Client: The target is a conserved domain protein from Cyanophyceae: MNPLPPPAYPYQFRALGLIKGSLKSIPQTYAQATLVAADGVEYPATPGRAELLRPFTYCIESGHTYWYYVQPQPRSGGTLGLSVIRILALPEEEQDPDLDEPFLPAPEDVEEGFNIRGIVEPHDGFIWVTVRRKPQGNKQFPPLQLRLEGFLPGAVAGEFWDLLAEREGHKLLLVDGSRLLTAVA

The starting minibinder is: SSEEKSRIFFEAYPILSPIVEELLKKYPPDEVEEFVKALNRKYGGLSVYIRALFNALIQQVRVAKEERAQ

This is the structural model for those sequences.
């Protein structure tokens, strides 16, 4: 079963991942944690919405392993940051009461992975992907610039692609792709 | 190690990509694609880098199939 939801429309931009891990507090910080993945690699993590602050704090305090929907957010120095946008399989009583969406139990066959949909710029051994982000209320966000390691034969700069990637340390390794739009003149 | 696998991956693609092009000159693209898929089934479980390598080569064959179909 593909654990990532399908896009809402054919050419929707996307930077979405699913990762299994536990949250560890960072001393003297607020609303920040270290996500320790199943392979022991550590990622800086933040709640992506204010409504996730309580569930995020609960996960830090519990120390348990959960599945996280995340947006990849590269940081300086090559560190892969993670913005947590959903947490699976939380007890309902541990959810923030302001949170609209129910948390569902994780399916048994969930797999880690990233889905990146955006405008590509291929290079030798890596691809830049520009992901435009939807406004939230009155706030606008700059495009997300993601570097994927690997090769994308036949890709032309400016094309819109649907890409699958896997984390390898702090890198995102391209593992599949489909062209959705050619570049517009 | 992860660093060694990464290095091998980036060194292997420029070597293997031209070999796939030579195969495409001699064999139908569907046969070349199936050959690379068979290699991926046999070796892709060893690491994500090997799987990514073969998937890039499969994509190269798909590009060639699309070009010949036009």
């Amino acid at each position: 079963m593909n654990p990532l939801p399908p896009p809402a429309y054919p050419y929707q931009f996307r930077a979405l991942g699913l990762i299994k891990g536990s949250l560890k507090s960072i001393p003297q910080t607020y609303a920040q944690a270290t996500l320790v993945a199943a392979d022991g690699v550590e990622y800086p993590a933040t709640p992506g919405r204010a409504e996730l602050l309580r569930p995020f704090t609960y996960c830090i305090e519990s120390g348990h392993t959960y599945w996280y929907y995340v947006q990849p957010q590269p940081r300086s120095g090559g560190t892969l940051g993670l913005s947590v946008i959903r947490i699976l399989a939380l007890p309902e009583e541990e959810q923030d009461p302001d949170l609209d969406e129910p948390f569902l139990p994780a399916p048994e066959d969930v797999e880690e992975g990233f889905n990146i949909r955006g405008i590509v710029e291929p290079h030798d051994g890596f691809i830049w992907v520009t992901v435009r982000r939807k406004p939230q209320g009155n706030k606008q966000f700059p495009p997300l610039q993601l570097r994927l390691e690997g090769f994308l034969p036949g890709a032309v700069a400016g094309e819109f692609w649907d890409l699958l990637a896997e984390r390898e340390g702090h890198k995102l390794l391209l593992v599949d792709g489909s062209r959705l739009l050619t570049a517009v003149a | 190690s992860s660093e060694e696998k990464s290095r091998i991956f980036f060194e292997a693609y420029p070597i293997l990509s031209p070999i796939v092009e030579e195969l495409l000159k001699k064999y139908p693209p569907d046969e070349v694609e199936e050959f690379v898929k068979a290699l991926n089934r046999k070796y892709g479980g060893l690491s994500v880098y090997i799987r990514a390598l073969f998937n890039a080569l499969i994509q190269q064959v798909r590009v060639a199939k699309e070009e010949r179909a036009q």

Consultant: All structures and effects on binding discussed here come from computation, not measurement.

Client: What does F10R/G45D do in the first round?

Consultant: The predicted effect is about neutral, so the starting design stays. In binder helix 1, Phe10 lies against the target's Gly125 and Phe151. Arg10 gives up Phe151 but reaches Phe126 and forms a salt bridge with Glu149, perhaps an even trade. Binder position 45, in helix 2, makes no lasting contact either way.

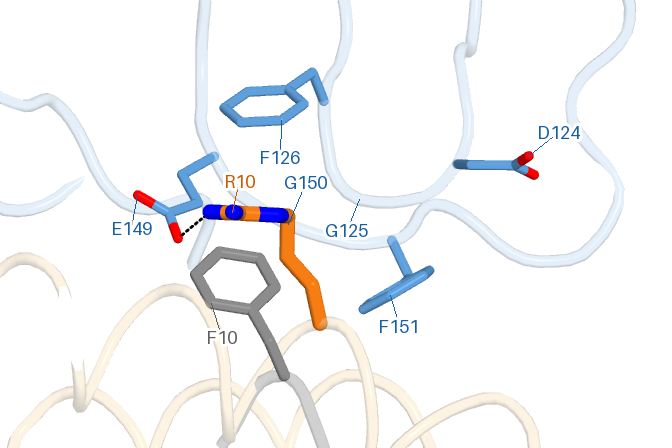
F10R near target Gly125, Phe126, Glu149 and Phe151, with the old side chain gray, the new one orange and target residues blue. Dashes in these pictures mark polar contacts in a single prediction; a bond that most other predictions lack is treated as absent in the text.

Client: What about Y13W/R62L?

Consultant: Predicted affinity is far lower, with no reliable binding arrangement. The binder's Tyr13 rests on target Phe151, where tryptophan may be too bulky. Leucine also removes the charge of Arg62, in binder helix 3, which grazes target Asp176. Either could be responsible.

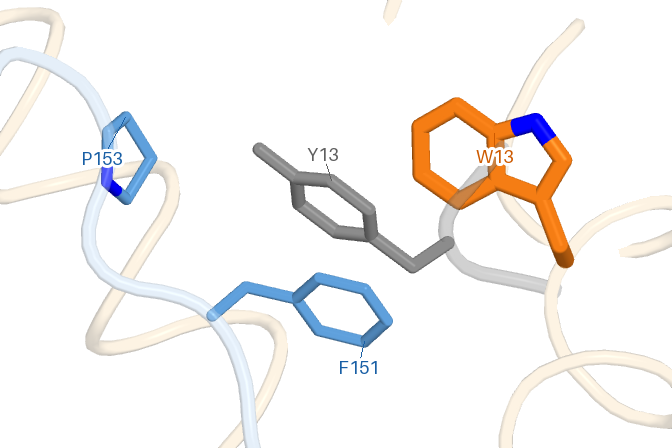
Y13W overlaid on the earlier pose, beside target Phe151 and Pro153.

Client: And V48A/A52V/Q59N, all in helix 3?

Consultant: It comes out far behind in the prediction and has no dependable placement. The binder's Val48 and Ala52 both cover target Leu173, while its Gln59 meets Pro153 and Trp161. Shrinking position 48, enlarging 52 and shortening 59 could each spoil the fit.

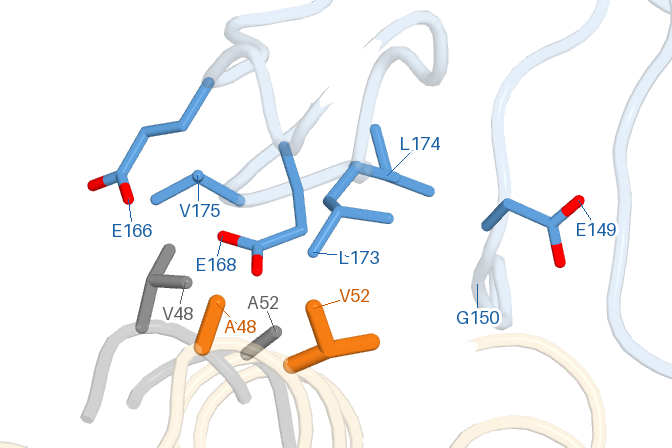
A52V and V48A near target Glu166, Glu168 and Leu173.

Client: How does Y49R/A56L/Q59N fare?

Consultant: It scores far below the best design so far, and the model cannot place it confidently. The binder's Tyr49 lies over target Glu168 and Leu173; arginine might suit the acid but sacrifices the ring. Binder Ala56 just brushes target Phe151 and Pro153, so leucine may crowd them. Binder Asn59 again shortens a contacting side chain.

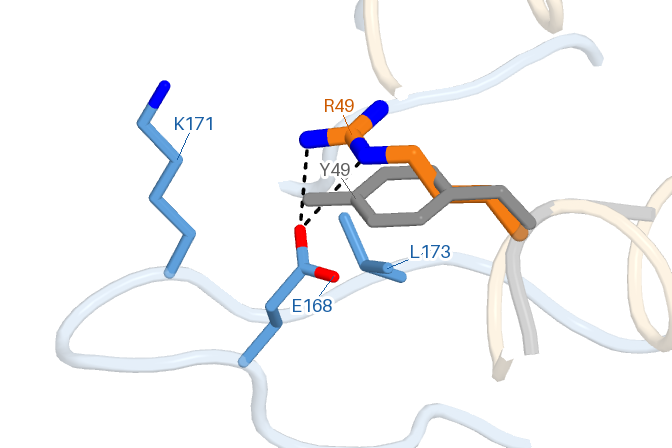
Y49R beside target Glu168, Lys171 and Leu173.

Client: What happens with F10R/N55G/Q60M?

Consultant: The predicted effect is positive, and all three substitutions carry forward. Binder Arg10 keeps target Gly125 but leaves Phe151. Gly55 loses the asparagine's hydrogen bond to the backbone of target Val175, and Met60, like the glutamine, touches target Pro153. The binder's Ala56 now settles on target Phe151 and its Ser6 hydrogen-bonds to Glu149. Helix 3 may sit closer, though no single substitution can be credited.

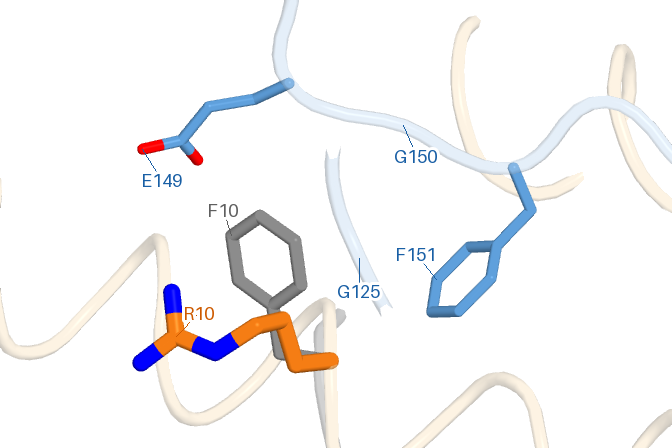
F10R near target Gly125, Glu149 and Phe151.

Client: Building on that, what about F9Q/Y13M/A56I?

Consultant: Predicted affinity is much lower, and the binding arrangement becomes uncertain. The binder's Phe9, Tyr13 and Ala56 all gather around target Phe151, with Phe9 also on Gly150. Removing both rings while adding a branched side chain probably disrupts this hydrophobic cluster.

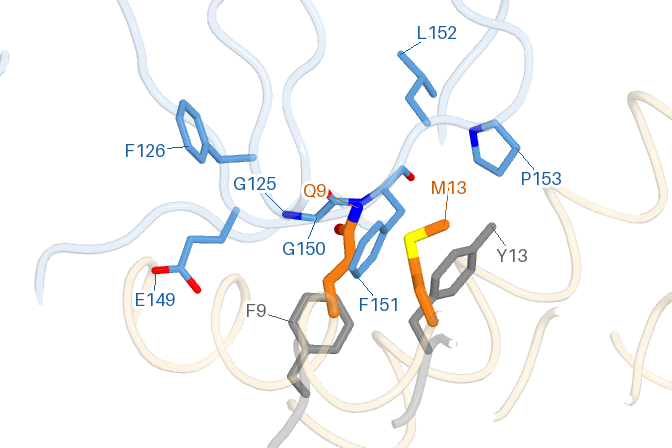
F9Q and Y13M overlaid on the earlier pose, near target Gly150, Phe151 and Pro153.

Client: What does S6A/E66R give?

Consultant: This pair comes out behind in the prediction. Binder Ala6 touches target Lys171 but cannot make the serine's hydrogen bond to Glu149. In helix 3, Glu66 forms a salt bridge with target Arg179, whereas Arg66 brings like charges together. A new bridge from binder Arg10 to target Glu149 apparently does not compensate.

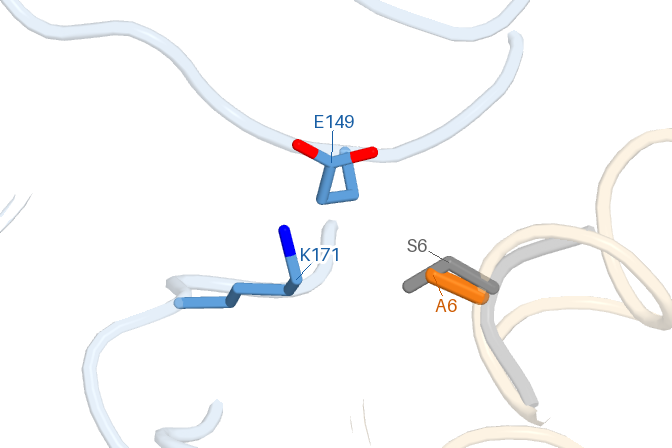
S6A beside target Glu149 and Lys171.

Client: And S2N/G55R?

Consultant: The predicted effect is strongly negative. Binder Ser2, in helix 1, only skims target Lys171, while Asn2 hydrogen-bonds to Glu168. Where binder Gly55 hardly reaches target Val175, Arg55 hydrogen-bonds to its backbone and pairs with Asp176. However, binder Ala56 loses target Phe151, and binder Gln59 loses Trp161. The new polar contacts may come at the expense of close packing.

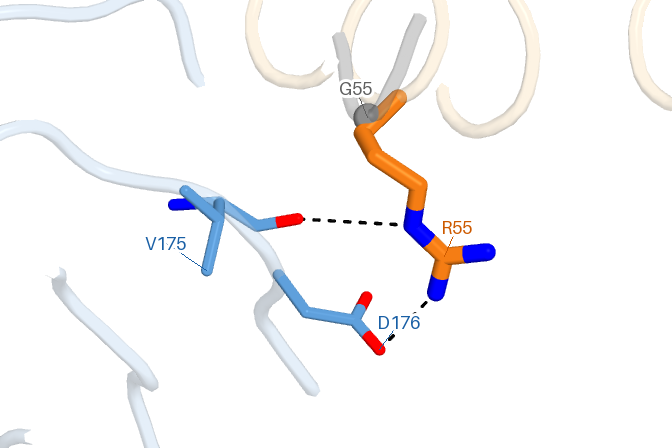
G55R beside target Val175 and Asp176.

Client: How about Y13F/A56E?

Consultant: It falls far behind in the prediction, with no trustworthy pose. Both binder positions touch target Phe151. Phe13 keeps a ring, but Glu56 would press a larger, charged group against that nonpolar surface, which seems the likelier problem.

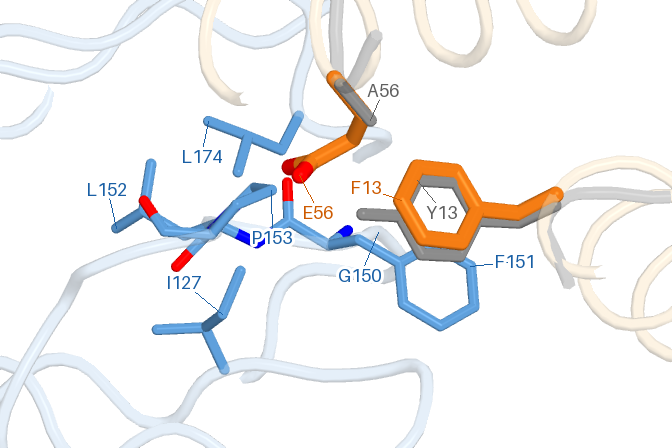
A56E and Y13F overlaid on the earlier pose, near target Phe151, Leu152 and Pro153.

Client: And if the pair is Y13F/G55N?

Consultant: Predicted affinity is lower than for the best design so far. Binder Phe13 keeps target Phe151 and adds Pro153, and Asn55 restores the hydrogen bond to the backbone of target Val175. Yet binder Ala52 leaves target Leu173, and binder Gln59 loses a hydrogen bond to the Pro153 backbone. The milder drop suggests that Glu56 contributes much of the previous round's loss.

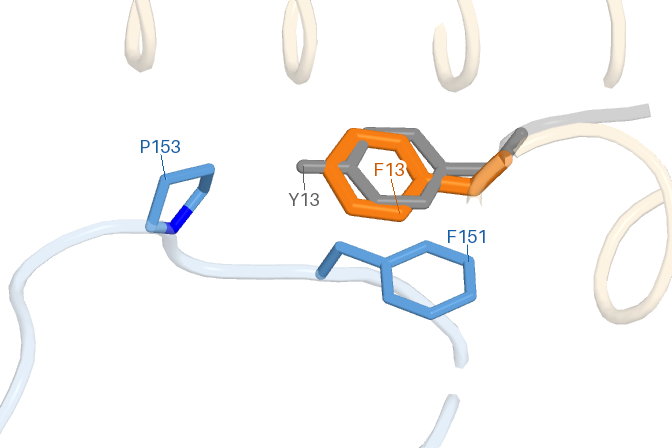
Y13F beside target Phe151 and Pro153.

Client: What does F9V/A56M/M60I do?

Consultant: It scores well below the best design so far in the prediction, a large drop. Binder Val9 no longer holds target Gly150 and Phe151, probably being too short. Met56 and Ile60 keep their respective target partners, Phe151 and Pro153, but the binder again loses its Ala52 contact and its Gln59 hydrogen bond.

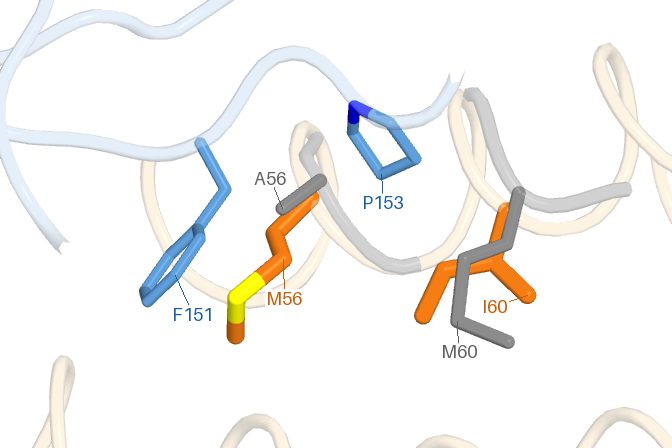
A56M and M60I beside target Phe151 and Pro153.

Client: What about Y13E/R62E?

Consultant: The predicted effect is sharply negative, leaving no credible pose. Binder Glu13 replaces a ring against target Phe151 with a charge. Binder Arg62 forms a salt bridge with target Asp176 in the best design so far, and glutamate would turn that attraction into repulsion.

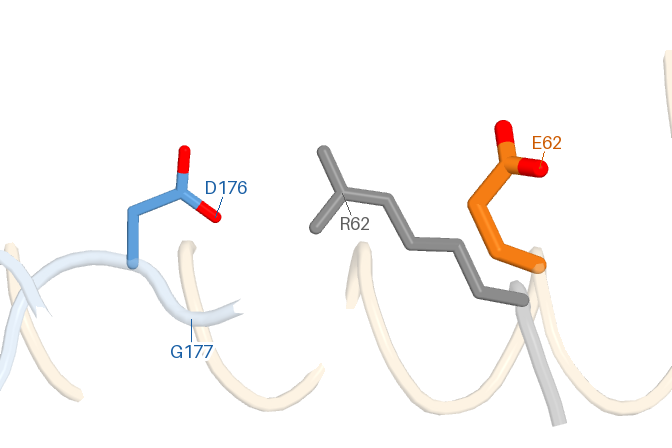
R62E overlaid on the earlier pose, beside target Asp176 and Gly177.

Client: How does F9L/V48L/A52L compare?

Consultant: Predicted affinity is far lower, and the binder's placement is unresolved. Leucine lacks the flat face that binder Phe9 lays on target Gly150 and Phe151, and it enlarges both Val48 and Ala52 against target Leu173. All stay hydrophobic, so shape probably matters here.

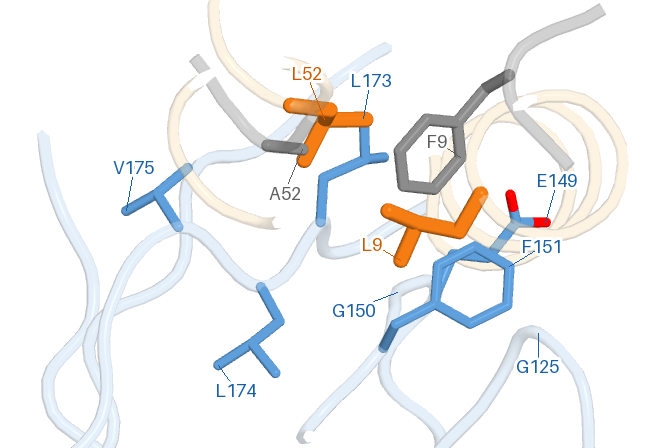
F9L and A52L overlaid on the earlier pose, near target Gly150, Phe151 and Leu173.

Client: And A56L/E66R?

Consultant: It comes out a long way behind in the prediction, without a convincing pose. Binder Arg66 again gives up the bridge to target Arg179. That reversal accompanies a smaller loss alongside S6A, so suspicion falls on leucine crowding the spot where binder Ala56 meets target Phe151.

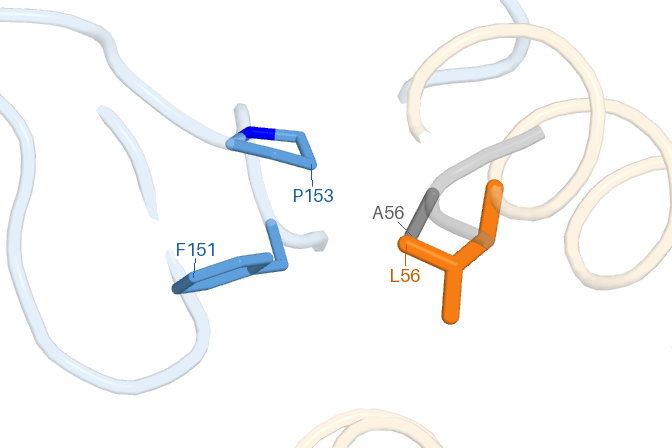
A56L beside target Phe151 and Pro153.

Client: What does N40L/M60Q bring?

Consultant: Predicted affinity is higher, and both substitutions are kept. Binder position 60 returns to glutamine and still touches target Pro153, so methionine appears dispensable. Position 40, in binder helix 2, has no persistent target contact as asparagine or leucine. The contacts do not explain the gain.

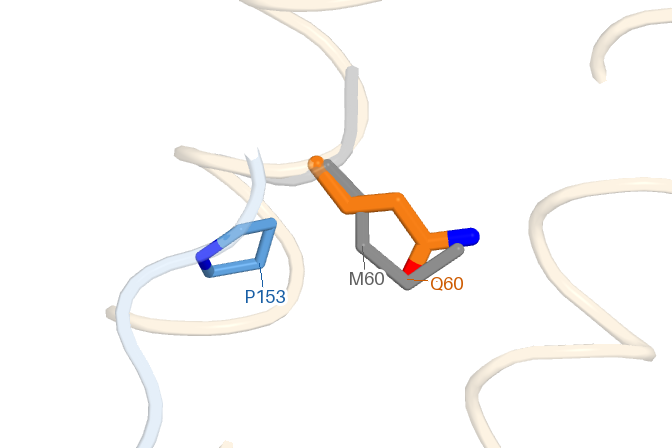
M60Q beside target Pro153.

Client: From there, what about Q59V/R62E?

Consultant: The predicted effect is heavily negative, and no reliable arrangement emerges. Binder Gln59 lies against target Pro153 and Trp161 and hydrogen-bonds to the Pro153 backbone, which valine's side chain cannot do. Binder Glu62 again replaces the bridge to target Asp176 with like charges. Both plausibly contribute.

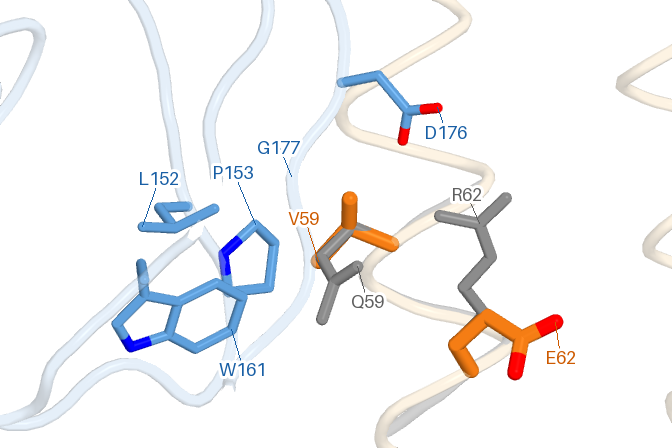
Q59V and R62E overlaid on the earlier pose, near target Pro153, Trp161 and Asp176.

Client: And P18K/I50N?

Consultant: This scores above the best design so far in the prediction, and both are kept. Neither binder position holds the target before or after. Elsewhere, binder Phe9 gains contact with target Glu149 and binder Arg10 forms a salt bridge with it, while binder Val63 leaves Pro153. Removing a proline may let helix 1 settle differently, but the change in helix 3 could matter too.

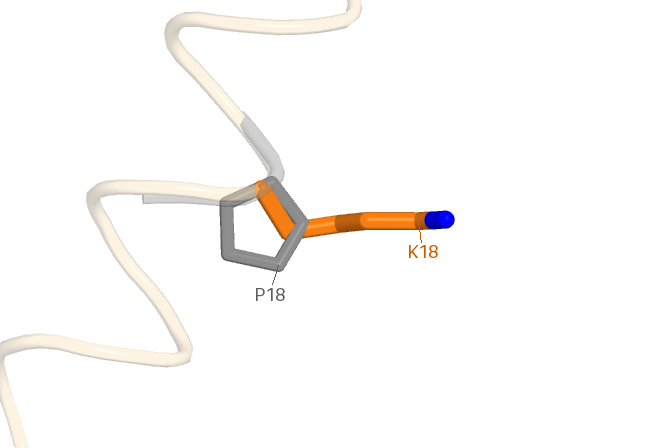
P18K, with no target residue close enough to draw.

Client: Which design is best overall?

Consultant: That one, carrying F10R/P18K/N40L/I50N/N55G. Its modelled interface is confident, and its predicted affinity is far higher than at the start: SSEEKSRIFREAYPILSKIVEELLKKYPPDEVEEFVKALLRKYGGLSVYNRALFGALIQQVRVAKEERAQ

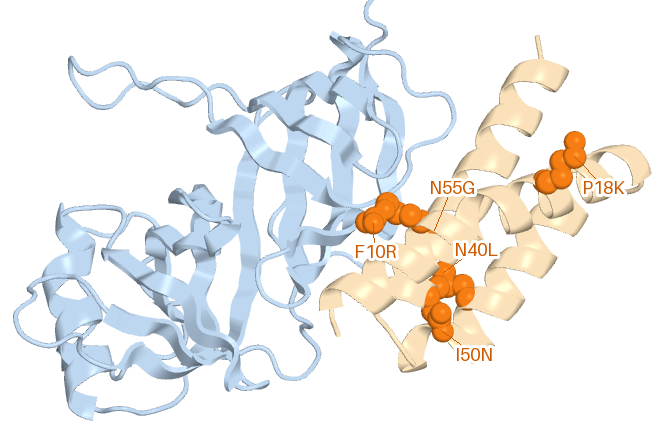
The final complex, with the target pale blue, the binder pale orange and side chains that differ from the start as orange spheres.

Client: So what does this target want from a binder?

Consultant: The predictions favor close packing around two target residues. At Phe151, that means aromatic binder residues, Phe9 and Tyr13, beside a small Ala56. At Leu173, it means the binder's compact Val48 and Ala52 with the ring of Tyr49. Binder Gln59 and Gln60 cover target Pro153, with Gln59 also reaching Trp161, and glycine is favored at binder position 55.

Around that core, the predictions favor complementary polar partners: binder Ser2 with target Lys171, Ser6 and Arg10 with target Glu149, Arg51 with target Glu166, Arg62 with target Asp176, and Glu66 with target Arg179.

They disfavor enlarging binder positions 52, 55 or 56, losing the rings at 9 or 13, shortening 59, and reversing the charge at 62 or 66. Since substitutions always come in groups here, these preferences are inferences rather than isolated effects.